# Mutating a minibinder against a Pseudomonas MPN domain-containing protein

Target, an MPN domain-containing protein from Pseudomonas (possibly a single domain of it): MFIESVDNPNVFQLLGDTVTADEIIEAAKEIINKRFAKGARFDSPDRARHFFKFKLGEKDREVFGVAYLDAQHRLIAFEELFAGGHQHVGVHPGVVAKRALQHNAPKVILAHNHPSGDCSPSPEDLTMTESLKQALMLVEVTLIDHIIVGKQCYSMCDNGQI

Starting binder, 84 residues: SDPRDAWLSPEERREKRADQRRARMYFRVLQGLLALLDEMDRLGGRPASPDADRAISLGHDMILDPKNPDEAAREFLAIVARMQ

Folding the sequences together gives this model.
Amino acid sequence: MFIESVDNPNVFQLLGDTVTADEIIEAAKEIINKRFAKGARFDSPDRARHFFKFKLGEKDREVFGVAYLDAQHRLIAFEELFAGGHQHVGVHPGVVAKRALQHNAPKVILAHNHPSGDCSPSPEDLTMTESLKQALMLVEVTLIDHIIVGKQCYSMCDNGQI
Amino acid sequence: SDPRDAWLSPEERREKRADQRRARMYFRVLQGLLALLDEMDRLGGRPASPDADRAISLGHDMILDPKNPDEAAREFLAIVARMQ
């Protein structure tokens, strides 16, 4: 059964008494996903943090994603690179650079989650991030930040590591 | 009410009512979350307050945490109540 938007895309009402709790959760996921697709602008670290928490926040394994942004920090695309254990071997700077150019994205934000809930960066996270930053600079793509999603979020930029 | 409730066992009716209470709670959280996100957008991407920021995070937790969405939902509503 439905939640229906009428004259305001952010105002909804329940249609009847038969909507289950699980149906509300599934509708909520769809509504929030659609909102992020509608011109998400990454013009503050707080907005970026909420976006990545939503996209990666409860993954049961480590997943890396890249937000490709235009010059005005609008989201062009979000792509999961691939899933694997804790390894960063699969984040290939050349692949990210290629995808950024294919999207015409001058800016990117890298993110990944820690299923443990601890959002502290590993030494491998820092090394991989520096490698990616250098590779992207060669093709004039700016790595704005690397966000680690756990129970909270960690920004490498906010901590002076980018 | 649903006229088919007369065909449910007492246990089934209790479960349906409990689920309806949860559904209404989750719906209130969703409406509040959307309002907080709209406000954040109007403020250039900044939450209006630390309470708003935490409430947004709890709203996402309810949607994403299939094991304990009720705890996140209750805390969300408590925070929103304090904001008014």
């Amino acid at each position: 059964m439905f939640i229906e938007s009428v004259d305001n895309p952010n105002v909804f009402q329940l249609l009847g008494d038969t909507v289950t709790a699980d149906e509300i959760i599934e509708a909520a996921k769809e509504i929030i996903n659609k909102r992020f697709a509608k011109g998400a602008r990454f013009d503050s670290p707080d907005r970026a943090r909420h976006f990545f928490k939503f996209k990666l926040g409860e993954k049961d394994r480590e997943v890396f994603g890249v937000a490709y942004l235009d010059a005005q920090h609008r989201l062009i695309a979000f792509e999961e690179l691939f899933a694997g254990g804790h390894q960063h071997v699969g984040v290939h700077p050349g692949v990210v650079a290629k995808r950024a150019l294919q999207h015409n994205a001058p800016k990117v934000i890298l993110a990944h989650n820690h299923p443990s809930g601890d959002c502290s960066p590993s030494p491998e996270d820092l090394t991989m991030t520096e490698s990616l930053k250098q590779a992207l600079m060669l093709v004039e793509v700016t790595l704005i930040d690397h966000i680690i999603v756990g129970k909270q979020c960690y920004s490498m930029c906010d901590n002076g590591q980018i | 009410s649903d006229p088919r409730d007369a065909w449910l066992s007492p246990e089934e009716r209790r479960e349906k009512r409990a689920d309806q209470r949860r559904a209404r709670m989750y719906f209130r959280v969703l409406q509040g979350l959307l309002a907080l996100l709209d406000e954040m957008d109007r403020l250039g991407g900044r939450p209006a307050s630390p309470d708003a920021d935490r409430a947004i995070s709890l709203g996402h937790d309810m949607i994403l945490d299939p094991k304990n969405p009720d705890e996140a939902a209750r805390e969300f509503l408590a925070i929103v109540a304090r904001m008014q």

The site ran along a largely hydrophobic target helix bearing A21, I24, I25, A28, I31, I32 and R35, and continued onto a more polar stretch bearing D46, R47, R49, H50, K53 and F54. The binder engaged it through its second and third helices and the loop between them.

All structures were predicted, and every binding outcome was computed from those models rather than measured. Each variant was made by mutating the running best, initially the starting binder, and was compared with it.

## Variant 1: A to E at position 23 and D to E at position 53

This pair was predicted to weaken binding greatly, and the complex could not be modelled reliably. Binder A23, in helix 2, had rested against target A21, a spot probably ill suited to a larger, charged group. Binder D53, in helix 3, had formed a salt bridge with target R49 and a hydrogen bond with H50, which a longer side chain might have disturbed. Neither mutation was tested alone.

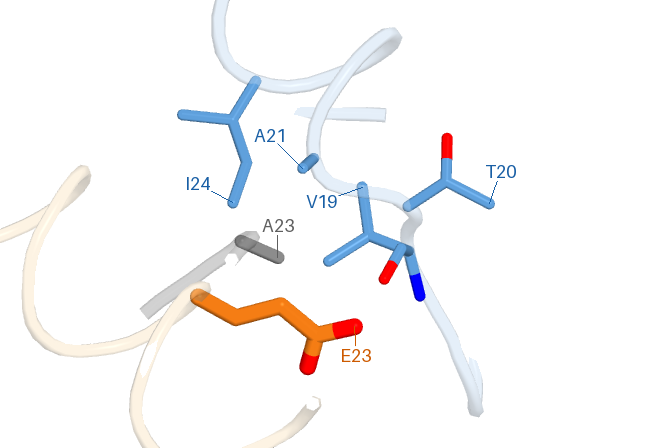
A to E at binder position 23, with the old side chain in gray, the new one in orange, and target V19, T20, A21 and I24 in blue. In every panel, a dashed line is a polar contact in that particular model; the text follows the consensus of the predictions, so the two can differ.

## Variant 2: D to M at position 19 and I to L at position 56

The variant underperformed badly in silico and yielded no dependable binding geometry. In helix 2, binder D19 had touched target T20 and hydrogen-bonded to the backbone of A21, a role methionine fills poorly. In helix 3, binder I56 had lain against target H50, and leucine branches differently. Either mutation could have been responsible.

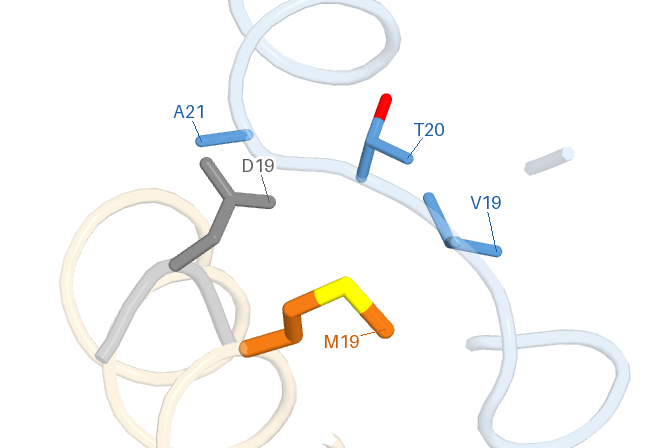
D to M at binder position 19, beside target V19, T20 and A21.

## Variant 3: Y to W at position 26 and L to Q at position 34

These helix 2 mutations were expected to reduce affinity sharply, and the binder's placement became uncertain. Binder Y26 had covered target A21, I24 and I25, while binder L34 had met target F12 and I31. A bulkier ring or a polar amide could each have upset this hydrophobic face.

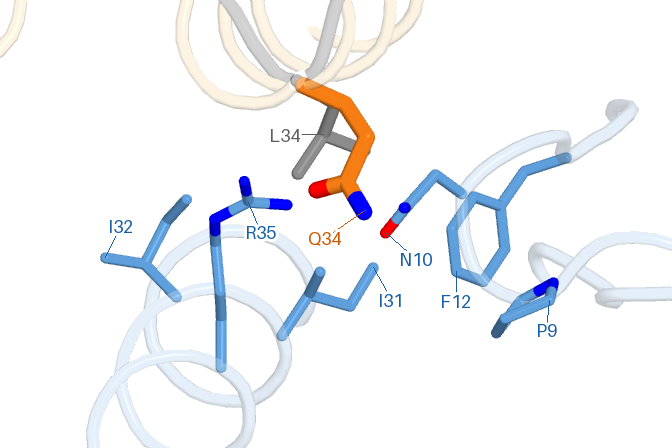
L to Q at binder position 34, with the variant laid onto the earlier design's pose, near target F12, I31, I32 and R35.

## Variant 4: H to L at position 60

Leucine was predicted to strengthen binding, and this variant became the running best. The binder's histidine, in helix 3, had contacted target H50 and F54. Leucine kept both and added K53, suggesting that a nonpolar side chain fitted better among the two rings and the lysine's hydrocarbon stem. Binder L30 and L34 also gained contact with target I32, although binder F27 lost target L14 and I24.

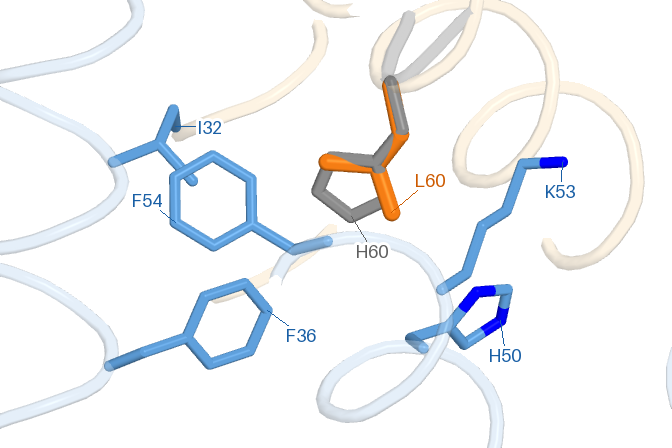
H to L at binder position 60, among target I32, F36, H50, K53 and F54.

## Variant 5: G to D at position 44

Predicted affinity was essentially unchanged, and the mutation was not kept. The binder's loop glycine had only grazed target D43 and S44. Aspartate formed a salt bridge with target R41 but also sat near the negative D43, so attraction and repulsion may have cancelled.

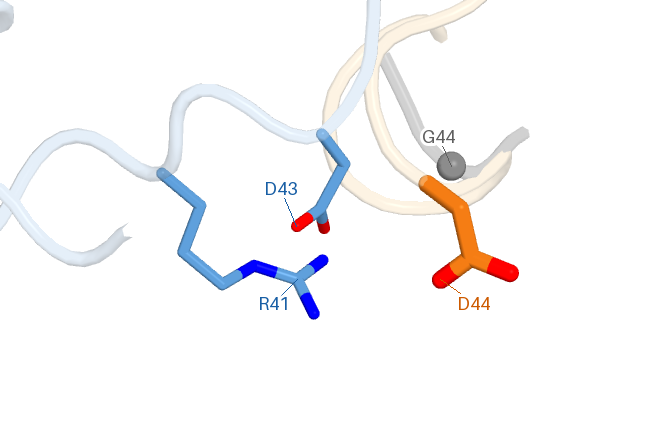
D in place of G at binder position 44, near target R41 and D43.

## Variant 6: R to Q at position 46 and D to S at position 61

Together, these mutations underperformed in silico. Binder loop residue 46 only brushed target S44 and D46 in either form. In helix 3, binder S61 replaced a salt bridge to target K53 with a hydrogen bond, and binder L30 and L34 lost target I32. The missing charge pair was a plausible cause, though its effect was not isolated.

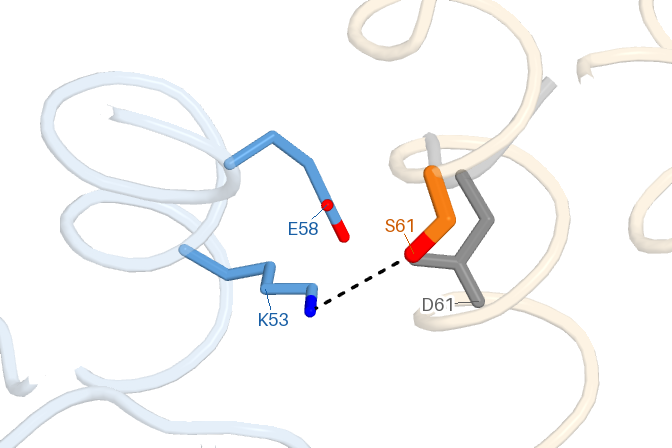
D to S at binder position 61, with target K53 and E58.

## Variant 7: D to L at position 19 and Y to W at position 26

Binding was predicted to weaken substantially. Binder L19 made no lasting contact, giving up the aspartate's hold on target T20 and A21. Binder W26 still met target A21 and I25 but missed I24, and binder L30 and L33 lost target I32. Each mutation echoed an earlier large loss, but always alongside another change, so their shares remained unknown.

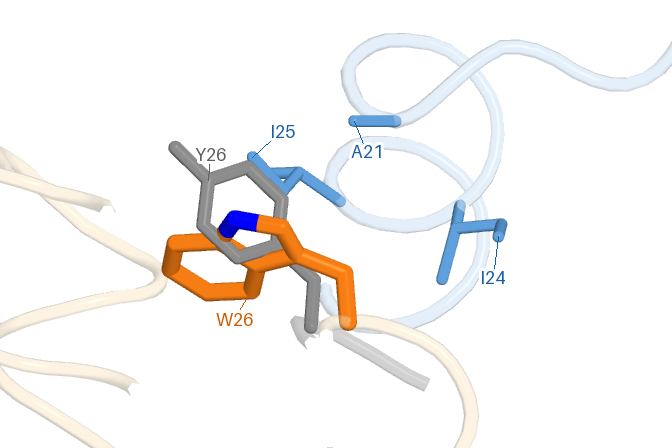
Y to W at binder position 26, against target A21, I24 and I25.

## Variant 8: G to S at position 45 and L to D at position 60

A large reduction in affinity was expected for this variant, and the binder shifted on the target. Binder S45 lost the backbone hydrogen bond that the loop glycine had made to target S44. Binder D60 left target H50, K53 and F54 and lay against F36 instead. A carboxylate was probably costly in that nonpolar setting, although the loop mutation may also have contributed.

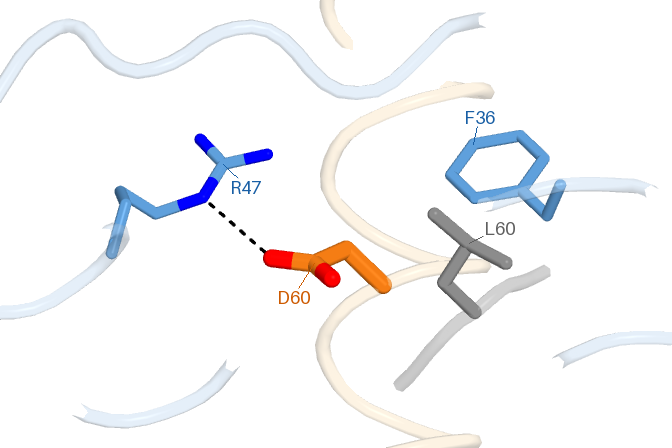
L to D at binder position 60, with the old binder laid onto the new pose, near target F36 and R47.

## Variant 9: L to M at position 30 and D to P at position 38

This combination fell far behind the running best in silico, with no trustworthy model of the complex. Binder L30 had nestled against target A28 and I32, and binder D38 had paired with target R35. Proline removed that charge and probably distorted helix 2, but methionine's part could not be separated.

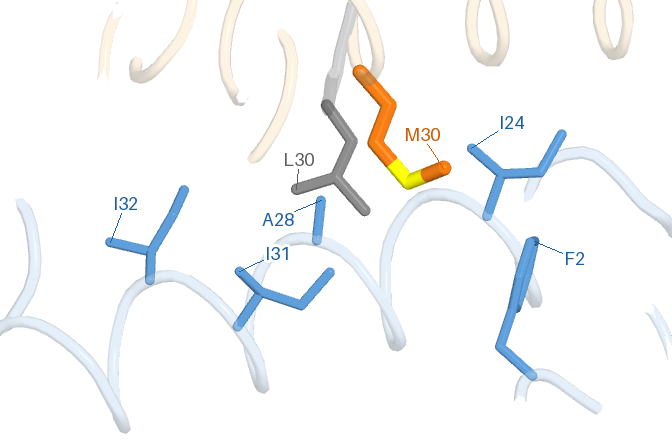
L to M at binder position 30, near target I24, A28, I31 and I32.

## Variant 10: L to M at position 60

Methionine was expected to reduce affinity. It retained target K53 and F54 and reached I32 and F36, but let go of H50, while binder L30 lost target I32. The comparison suggested that hydrophobicity alone was insufficient here, and that compact, branched leucine fitted better than a longer, flexible chain.

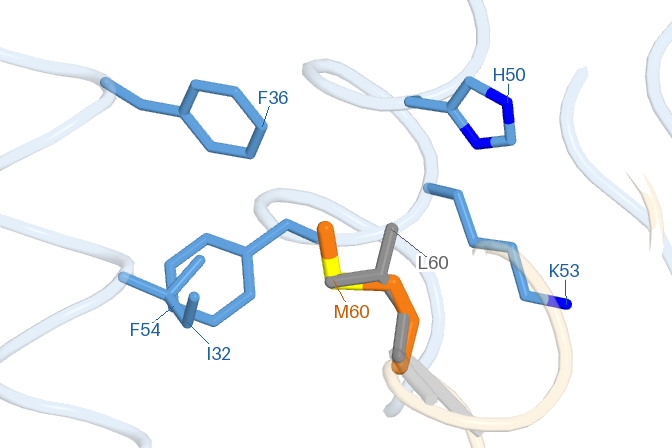
L to M at binder position 60, surrounded by target I32, F36, H50, K53 and F54.

## Variant 11: D to M at position 38

This mutation was predicted to weaken binding. The binder's aspartate had formed a salt bridge with target R35, whereas methionine merely skimmed N10 and R35. With no other contacts changing, the result pointed to the value of a negative charge beside that arginine.

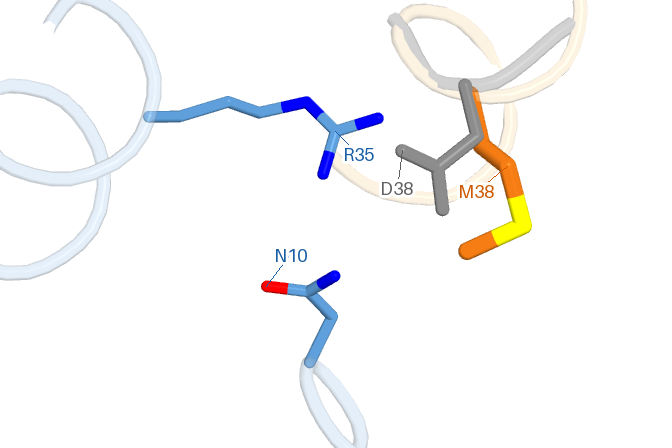
D to M at binder position 38, next to target N10 and R35.

## Variant 12: L to F at position 37 and S to D at position 57

The double mutant outperformed the running best in silico and replaced it. In helix 2, binder L37 had contacted target R35, and the larger phenylalanine spread across I32, R35 and F36. In helix 3, binder S57 had hardly reached the target, whereas aspartate formed a salt bridge with R49 and leaned on K53. Broader packing, charge pairing or both may have helped, even as binder L30 and L34 lost target I32.

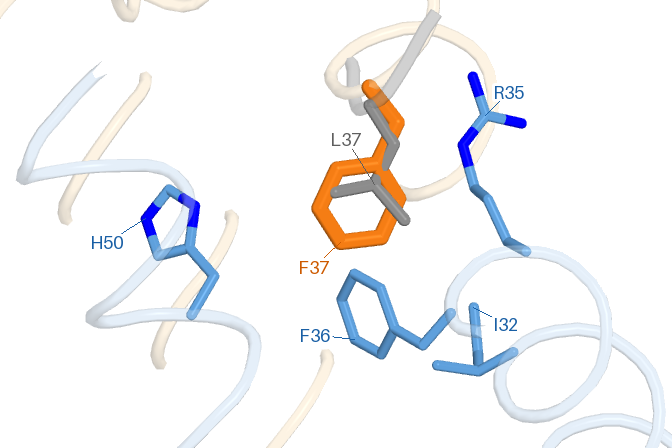
L to F at binder position 37, with target I32, R35, F36 and H50.

## Variant 13: M to A at position 40 and A to I at position 48

These mutations were expected to enhance affinity, and both were carried into the new running best. Binder M40, in helix 2, had touched target H50; alanine instead sat against target R47 and hydrogen-bonded to it through the backbone. In the binder's loop, A48 had lacked a stable partner, while isoleucine contacted target D46 and made a backbone hydrogen bond to it.

Binder G44 and R46 also gained backbone hydrogen bonds to target R47, and binder D57 formed a salt bridge with target K53, although binder D41 lost its bridge to R47. The pair apparently let the loop settle around the target's arginine, but neither mutation could be credited alone.

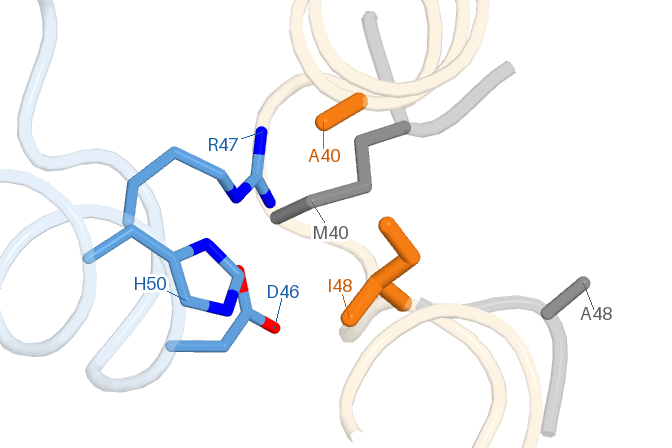
M to A at binder position 40 and A to I at position 48, near target D46, R47 and H50.

## Variant 14: A to D at position 40

Aspartate underperformed alanine in silico. It kept the contacts with target R47 and added a salt bridge, but binder G44 and R46 lost their backbone hydrogen bonds to that arginine. Binder D53 also came close to the like-charged target D46. The new charge pair seemed to cost more in loop contacts than it returned.

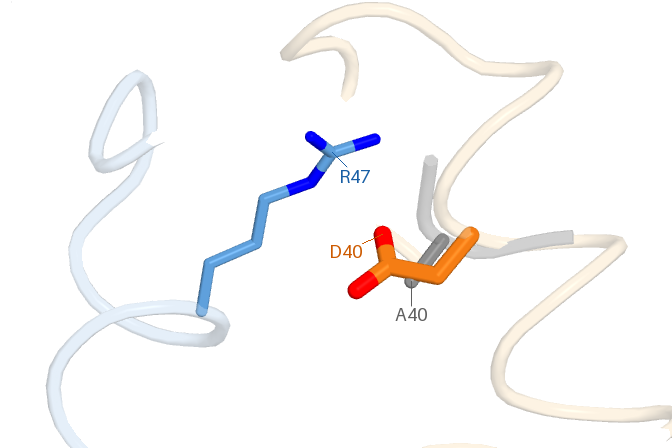
A to D at binder position 40, beside target R47.

## Variant 15: R to K at position 22

Predicted binding stayed about the same, so the running best kept its arginine. Both side chains lay against target A21 from helix 2, consistent with a contact that either hydrocarbon stem could supply.

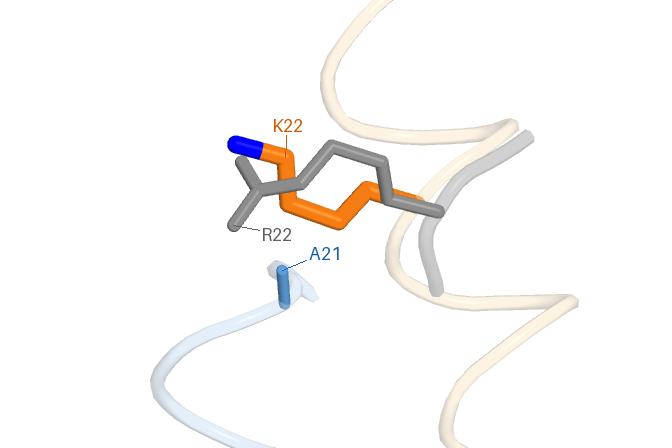
R to K at binder position 22, beside target A21.

## Variant 16: D to Y at position 41

Tyrosine was predicted to weaken binding markedly. In helix 2, it traded the aspartate's salt bridge with target R35 for packing against target F36, A40, F42 and R47, plus hydrogen bonds to H50 and the R47 backbone. Meanwhile, binder F37 lost its packing on target R35, and binder A40 and G44 lost contacts with R47. The ring's new interactions apparently could not repay the lost charge pair and the disturbance around it.

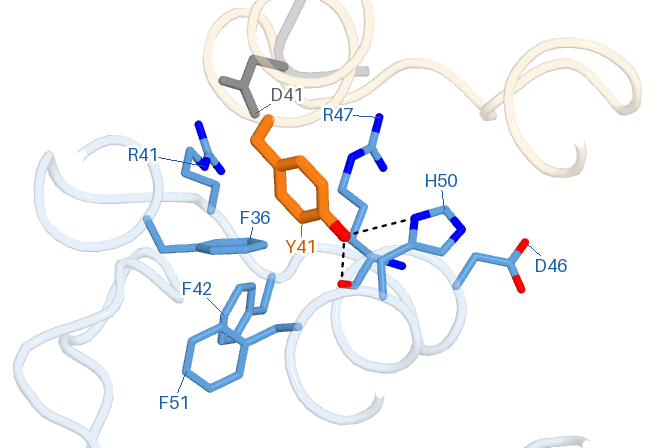
D to Y at binder position 41, among target F36, R41, F42, D46, R47, H50 and F51.

## The overall best and what this target wants

Variant 13 was the best design, far outperforming the starting binder in silico with a confidently modelled interface. It carried L to F at position 37, M to A at position 40, A to I at position 48, S to D at position 57 and H to L at position 60.

Final binder: SDPRDAWLSPEERREKRADQRRARMYFRVLQGLLALFDEADRLGGRPISPDADRAIDLGLDMILDPKNPDEAAREFLAIVARMQ

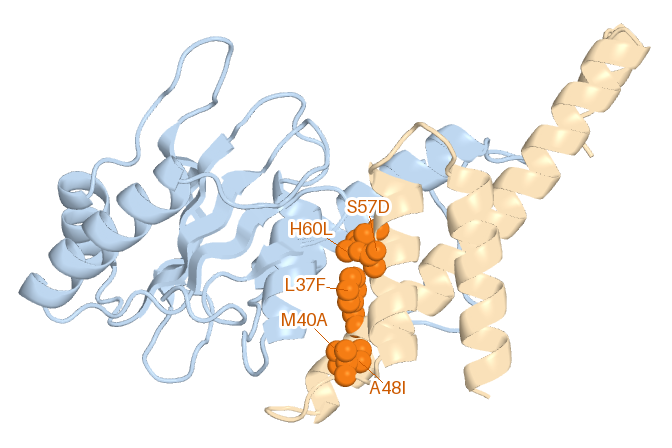
The whole final complex, with the target in pale blue, the binder in pale orange and the side chains that differ from the start as orange spheres.

The predictions favored a hydrophobic face along the target's A21 to I32 stretch, supplied by binder A23, Y26, F27, L30, L34, F37, M62 and I63, with binder D19 hydrogen-bonding at one end. Against target H50, K53 and F54, they preferred leucine at position 60 to histidine or methionine. They also favored acidic partners for the target's basic residues: binder D38 and D41 for R35, D53 for R49, and D57 and D61 for K53. Evidence was most direct at positions 38, 41 and 60, the three of these that were mutated alone.

Around target D46 and R47, the models favored backbone hydrogen bonds from the binder's loop, with a small alanine at position 40 accompanied by isoleucine at 48. They argued against trading the acids beside target R35 for nonpolar or aromatic groups and, less directly, against putting polar groups into the hydrophobic face. An added salt bridge or a larger ring brought no predicted benefit when it displaced the contacts around target R47.